The target is a PqqD family protein from Acidobacteriota, possibly a single domain of it. Its binding site combines helices, strands and loops, mixing hydrophobic side chains with many basic ones.

Target sequence: MNSFPDEAFLAVVPFQALSSEPGEDGTVVLIRPKILSKRWTWLLRMMKKPNYRVKLDARGTAVWQACDGVRTVAEVAQVVAEAFPGEPDAIHRTALFIRELARGQFINLFHRPDPLS

Starting 70-residue minibinder: MSEYEEFQERLLERFERVIRRGIERGETERAVRIVERNFSRIMGEYMEKRLGGVPSVEVPDPEDYLEELR

Modelled complex:
């Protein structure tokens, strides 16, 4: 299955939407409420453990920290590739990871308007 | 609404039935614990599979969790 990201996605700007805490050895732990829907906030408030704690490894941490609302997906992927040289398909894997972070609502995606569109 | 949000909404609507039954039986805290445990597991599996590129998880029948209340 071909999974190369298209050029439109590489131009999107990812930005952290959730809080994080320091983990071990310079990694981060993402803090995600188990329920984000306002309709069900009453249930979230009844939970004893209302958050997921998602531990990122070194590569995931580098991706997360680069999602600063300024860098495009392509620029994030380049930063990560430089930090972890010699890994195959680094651009593609980073773009896929960013897409999944967005689908899980860990990040927001912004679109820079094309000035000539 | 995103695919994630739709899955979560369907799951929560089903677990609301478990909470309501627990309230009727005077077992609200126990029902909430059953829902929290199972909702957390199911949504955790969903997120793990999505981050790994795997398709969605089936929404379970809440009747299985009503048995646990007994």
């Amino acid at each position: 299955m071909n999974s190369f990201p298209d050029e439109a996605f590489l131009a999107v700007v990812p930005f952290q939407a959730l809080s994080s805490e320091p983990g071990e050895d310079g990694t981060v732990v993402l803090i995600r409420p188990k329920i984000l829907s306002k309709r069900w906030t009453w249930l979230l408030r009844m939970m004893k453990k209302p958050n997921y704690r998602v531990k990122l490894d070194a590569r995931g941490t580098a991706v997360w920290q680069a999602c600063d609302g300024v860098r495009t997906v392509a620029e994030v992927a380049q930063v990560v590739a430089e930090a972890f040289p010699g890994e195959p398909d680094a651009i593609h894997r980073t773009a896929l990871f960013i897409r999944e972070l967005a689908r899980g609502q860990f990040i927001n995606l912004f679109h820079r308007p094309d000035p000539l569109s | 609404m995103s695919e994630y949000e739709e899955f979560q909404e369907r799951l929560l609507e089903r677990f609301e039935r478990v909470i309501r039954r627990g309230i009727e039986r005077g077992e609200t805290e126990r029902a909430v614990r059953i829902v929290e445990r199972n909702f957390s597991r199911i949504m955790g599996e969903y997120m793990e599979k999505r981050l790994g590129g795997v398709p969605s998880v089936e929404v379970p029948d809440p009747e299985d969790y009503l048995e646990e209340l007994r």

All structures and binding outcomes here are computed by structure prediction, not measured.

## Trial 1: position 50

Binder Arg50, in helix 2, lies near the target's like-charged Arg103. How does p.Arg50Met affect the bound state?

Prediction: It is stabilised, and the change is kept. Met50 packs against target Glu100, Arg103 and Gly104, probably replacing repulsion with useful nonpolar contact.

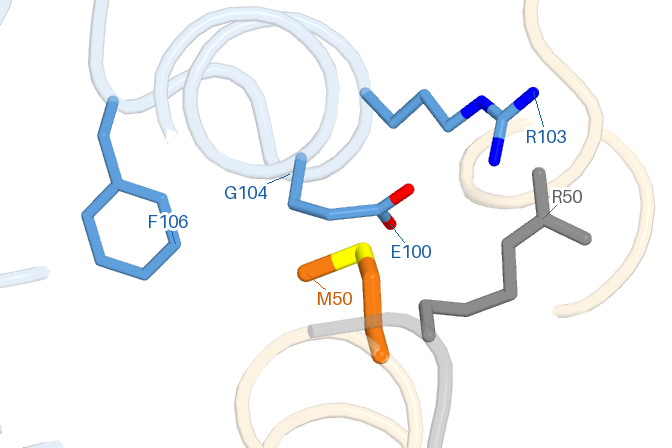
p.Arg50Met near target Glu100, Arg103, Gly104 and Phe106, with the old side chain gray, the new one orange and target residues blue. Throughout, dashed lines are the polar contacts of just the one model drawn; the discussion ignores those that don't recur across predictions.

## Trial 2: position 9

Binder Glu9, in helix 1, hydrogen-bonds to target Ser37 and Trp40 and forms a salt bridge with Arg39. Is p.Glu9Met worth keeping?

Prediction: Not especially; binding barely changes, so Glu9 stays. Met9 makes no lasting contact, suggesting that those polar bonds add little overall.

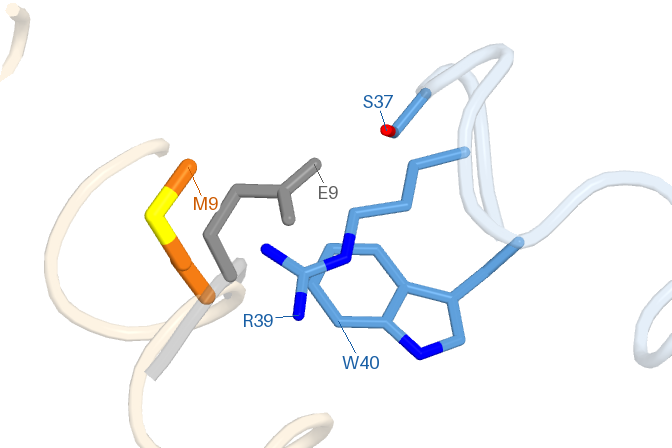
p.Glu9Met near target Ser37, Arg39 and Trp40.

## Trial 3: position 19

Binder Ile19, in helix 1, rests against target Trp42. Does p.Ile19Met give a stronger or weaker binder?

Prediction: Neither; it is comparable, and Ile19 stays. Methionine also meets Trp42, so either hydrophobic shape seems to serve.

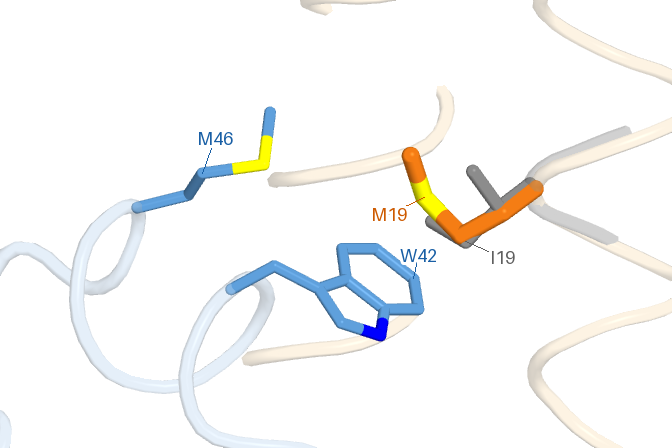
p.Ile19Met near target Trp42 and Met46.

## Trial 4: position 8

Binder Gln8, in helix 1, hydrogen-bonds to the backbone of target Lys34. Would p.Gln8Met make the binder better?

Prediction: Probably not; it looks worse and is dropped. Met8 finds no stable partner, and binder Tyr4 and Glu5 lose target Arg32 and Gln105, although packing grows further along the helix. The glutamine amide may anchor this end.

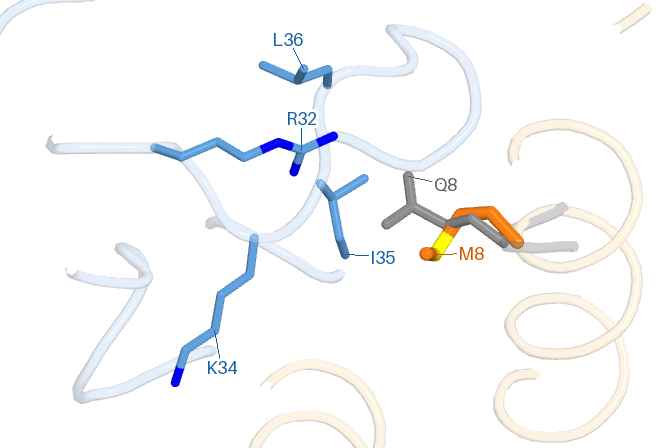
p.Gln8Met near target Arg32, Lys34, Ile35 and Leu36.

## Trial 5: position 54

Binder Val54, in the loop after helix 2, has no consistent target contact. Does p.Val54Trp retain, exceed or fall short of the running best's binding?

Prediction: It exceeds it and is carried forward. The large aromatic Trp54 has no consistent contact at this stage either, leaving the gain unexplained.

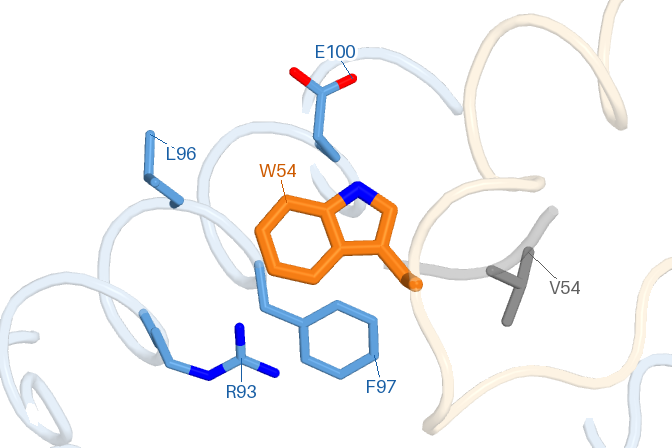
p.Val54Trp near target Arg93, Leu96, Phe97 and Glu100, with the old binder laid onto the new pose.

## Trial 6: position 3

Binder Glu3, early in helix 1, has no regular target partner. What does p.Glu3Tyr do to the bound state?

Prediction: It is destabilised, so Glu3 stays. Tyr3 gains no partner, and binder Met50 loses target Gly104. The cause is unclear, though glutamate generally suits the start of a helix.

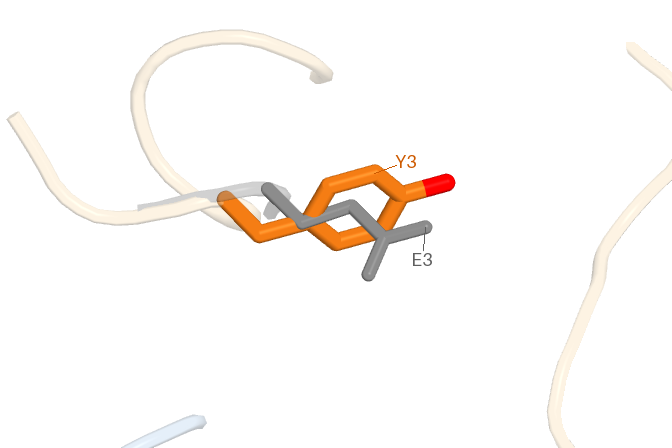
p.Glu3Tyr, with no target residue close enough to draw.

## Trial 7: position 57

Binder Val57, in the strand, makes no lasting target contact. Is p.Val57Ala worth adopting?

Prediction: No, binding declines, and Val57 stays. Ala57 makes none either, while contacts shift elsewhere, with binder Met50 leaving target Arg103 and Gly104. Valine's greater preference for strands may matter.

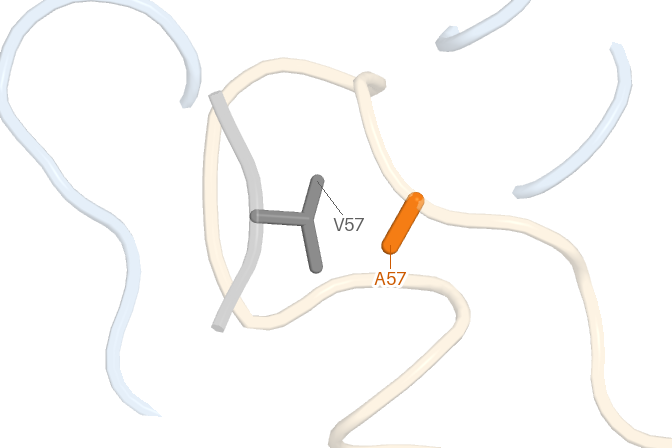
p.Val57Ala, with the old binder laid onto the new pose and no target residue close enough to draw.

## Trial 8: positions 13, 39 and 50

Binder Glu13 lies against target Arg39 and Trp40, forming a salt bridge with the arginine. In helix 2, Phe39 meets target Lys34, Ile35 and Met47, and Met50 meets Arg103 and Gly104. Is p.Glu13Ala/p.Phe39Ile/p.Met50Ala a stronger or weaker binder?

Prediction: Weaker, and the set is dropped. Ala13 loses its partners, Ile39 keeps only Ile35, and Ala50 just grazes target Glu100. Smaller side chains probably cover too little surface, but no single change can be blamed.

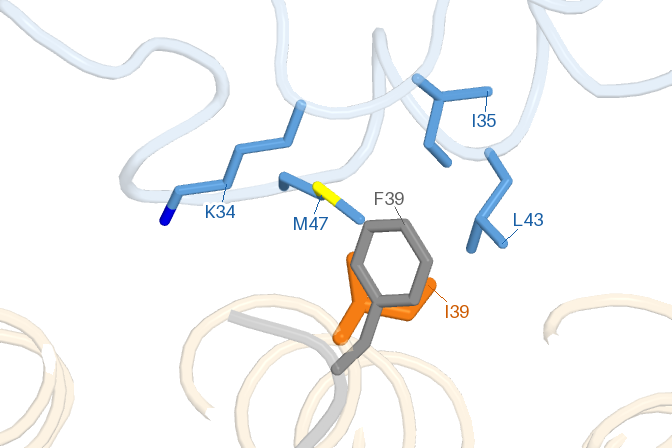
p.Phe39Ile near target Lys34, Ile35, Leu43 and Met47.

## Trial 9: position 56

Binder Ser56, in the strand, has no stable target contact. Would p.Ser56Asp improve the binder?

Prediction: Probably not; it looks worse, so Ser56 stays. Asp56 also lacks a partner. Contacts offer no explanation, although aspartate is generally a poor strand former.

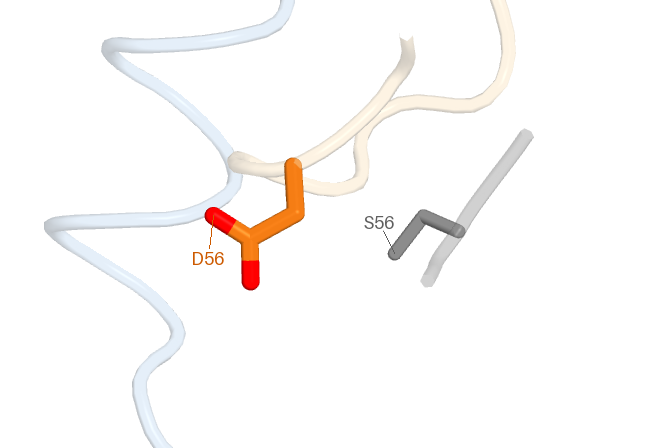
p.Ser56Asp, with the old binder laid onto the new pose and no target residue close enough to draw.

## Trial 10: positions 5, 12 and 67

In binder helix 1, Glu5 hydrogen-bonds to target Gln105, and Leu12 sits against Ile35 and Trp40. Binder Glu67, in helix 3, has no regular partner. Does p.Glu5His/p.Leu12Asp/p.Glu67Asp retain, exceed or fall short of the running best's binding?

Prediction: It falls far short and is discarded. No reliable bound arrangement emerges. Charged Asp12 in a hydrophobic patch is a plausible cause, but it is not tested alone.

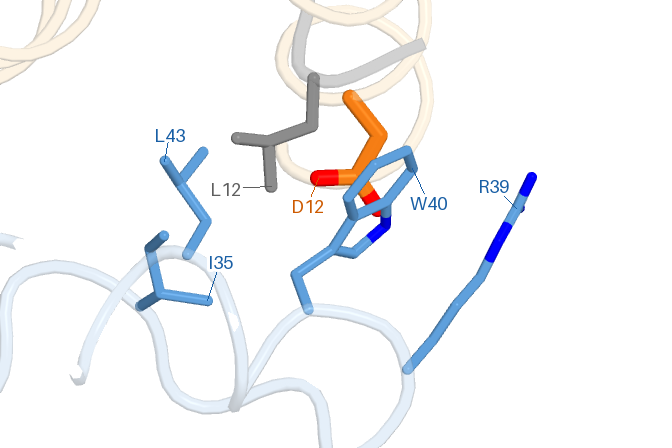
p.Leu12Asp near target Ile35, Arg39, Trp40 and Leu43, with the variant laid onto the earlier design's pose.

## Trial 11: position 51

Binder Leu51, ending helix 2, packs against target Glu100 and Phe106. How would you characterise the impact of p.Leu51Asn on the bound state?

Prediction: It is greatly destabilised, so Leu51 stays. Asn51 only brushes Glu100, and binder Tyr4 and Glu5 lose target Arg32 and Gln105. A polar amide probably cannot replace leucine's hydrophobic packing.

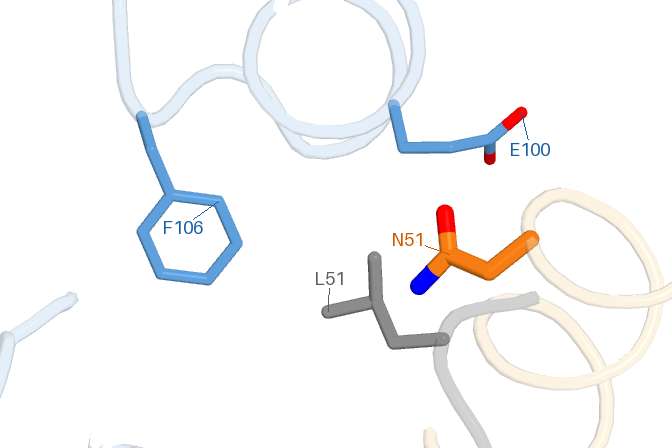
p.Leu51Asn near target Glu100 and Phe106.

## Trial 12: positions 5, 40 and 54

Binder Glu5 bonds to target Gln105, while Trp54 has no consistent partner. Binder Ser40, in helix 2, hydrogen-bonds to target Lys34 and, through its backbone, Tyr52. Is p.Glu5Thr/p.Ser40Glu/p.Trp54Phe worth keeping?

Prediction: No, binding declines sharply, and the set is dropped. The complex cannot be modelled with confidence. Glutamate may crowd serine's place, but the other changes could also be responsible.

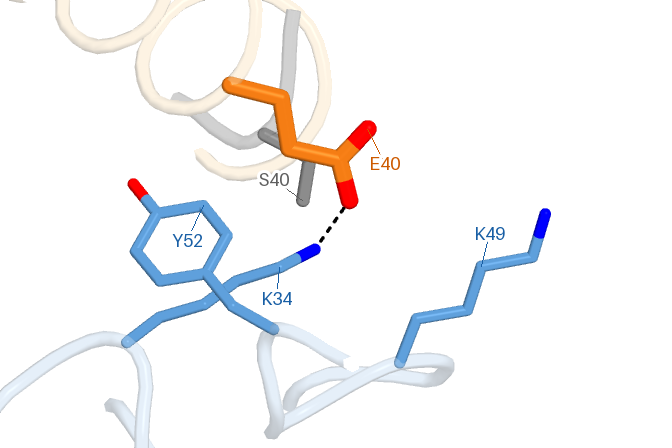
p.Ser40Glu near target Lys34, Lys49 and Tyr52.

## Trial 13: position 44

The backbone of binder Gly44, in helix 2, hydrogen-bonds to target Tyr52. Does p.Gly44Arg make a stronger or weaker binder?

Prediction: Much weaker, so Gly44 stays. Arg44 hardly reaches Tyr52, and new contacts from binder Trp54 and Pro55 to target Arg59 and Phe97 do not compensate. Glycine probably permits a close approach that arginine blocks.

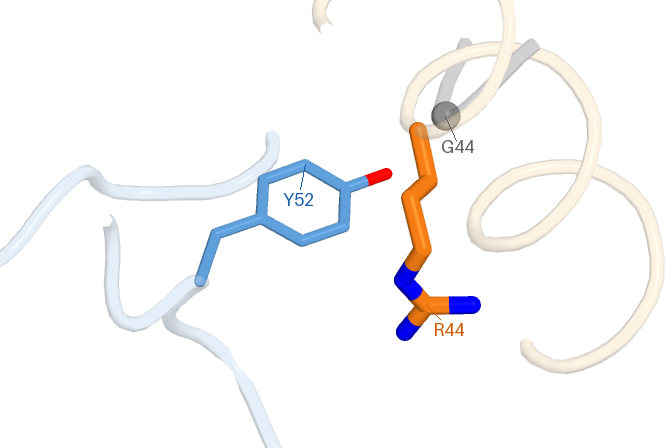
p.Gly44Arg near target Tyr52.

## Trial 14: position 55

Binder Pro55, starting the strand, has no lasting target contact. Would p.Pro55Ala make the binder better?

Prediction: Probably, yes, and it is kept. Ala55 lightly touches target Val54, Lys55, Leu56 and Phe97. Binder Leu51 gains target Phe97 and Leu101, while Met50 trades Arg103 and Gly104 for Glu100. Removing proline's rigid ring may let this segment settle against the target.

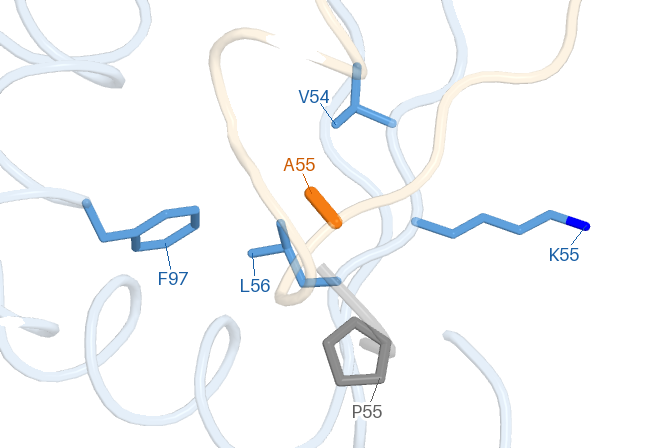
p.Pro55Ala near target Val54, Lys55, Leu56 and Phe97, with the old binder laid onto the new pose.

## Trial 15: positions 4, 9 and 60

In binder helix 1, Tyr4 now only grazes target Arg32, and Glu9 bonds to Ser37, Arg39 and Trp40. Binder Pro60, in a loop, has no regular partner. Does p.Tyr4Phe/p.Glu9Tyr/p.Pro60Glu retain, exceed or fall short of the running best's binding?

Prediction: It exceeds it, and all three are kept. Phe4 packs against target Arg32 and Gly104; Tyr9 hydrogen-bonds to Arg39 and rests on Trp40; Glu60 forms a salt bridge with Lys34 and touches Lys49. Binder Glu16 also gains a salt bridge to target Arg39. Aromatic packing and charge pairing may both help, but the credit cannot be divided.

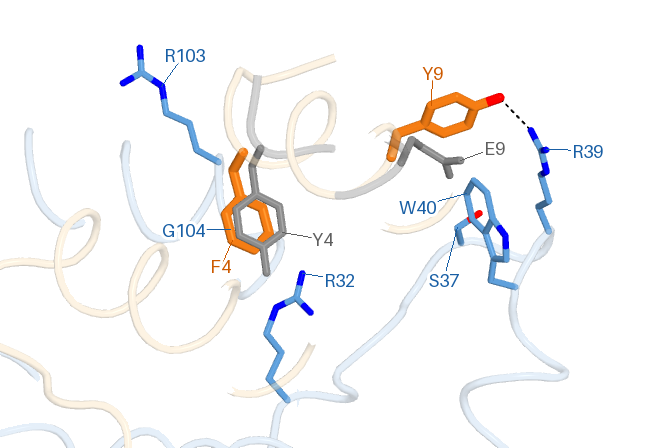
p.Tyr4Phe/p.Glu9Tyr near target Arg32, Ser37, Arg39, Trp40, Arg103 and Gly104.

## Trial 16: position 47

Binder Met47, in helix 2, lies against target Tyr52 and Phe106. How does p.Met47Ile affect the bound state?

Prediction: It is essentially unaltered, so Met47 stays. Ile47 meets the same rings, suggesting that hydrophobicity matters more here than exact shape.

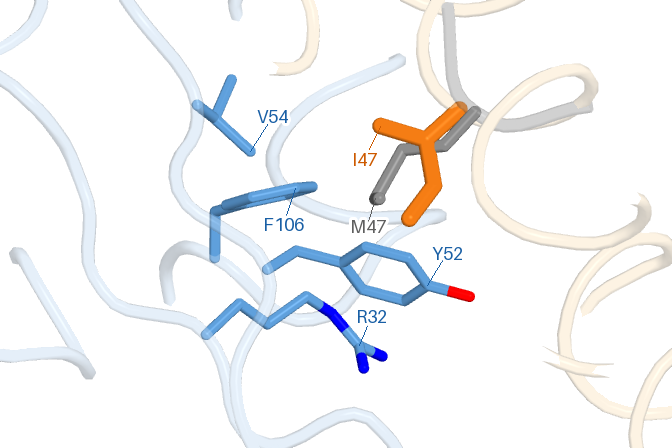
p.Met47Ile near target Arg32, Tyr52, Val54 and Phe106.

## What this target wants

The best design comes from trial 15 and carries p.Tyr4Phe/p.Glu9Tyr/p.Arg50Met/p.Val54Trp/p.Pro55Ala/p.Pro60Glu. Its interface is confidently modelled, and it is predicted to bind far better than the start.

Final sequence: MSEFEEFQYRLLERFERVIRRGIERGETERAVRIVERNFSRIMGEYMEKMLGGWASVEVEDPEDYLEELR

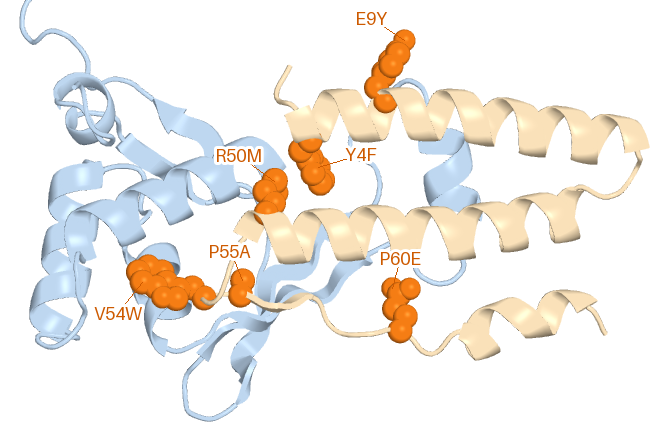
The final complex, with the target pale blue, the binder pale orange and side chains that differ from the start as orange spheres.

The predictions favor hydrophobic binder residues over the target's nonpolar patches: Leu12 and Phe39 at target Ile35, isoleucine or methionine at 19 and 47 against aromatic rings, and Met50 and Leu51 on the helix bearing target Phe97 and Glu100. Binder Trp54 ends up nestled among target residues including Arg59, Val63, Arg93 and Phe97.

They also favor binder Gln8 bonding to the backbone of target Lys34, Gly44 beside target Tyr52, and Ala55, Ser56 and Val57 in a strand that pairs with the target's. Acidic binder residues at 13, 16, 58, 60, 64 and 67 complement target arginines and lysines, though none is tested alone.

The predictions argue against positive charge at binder position 50, a polar residue at 51, bulk at 44, proline at 55, and losing the amide at 8. Even positions without clear contacts, such as 3 and 56, do not accept just any replacement.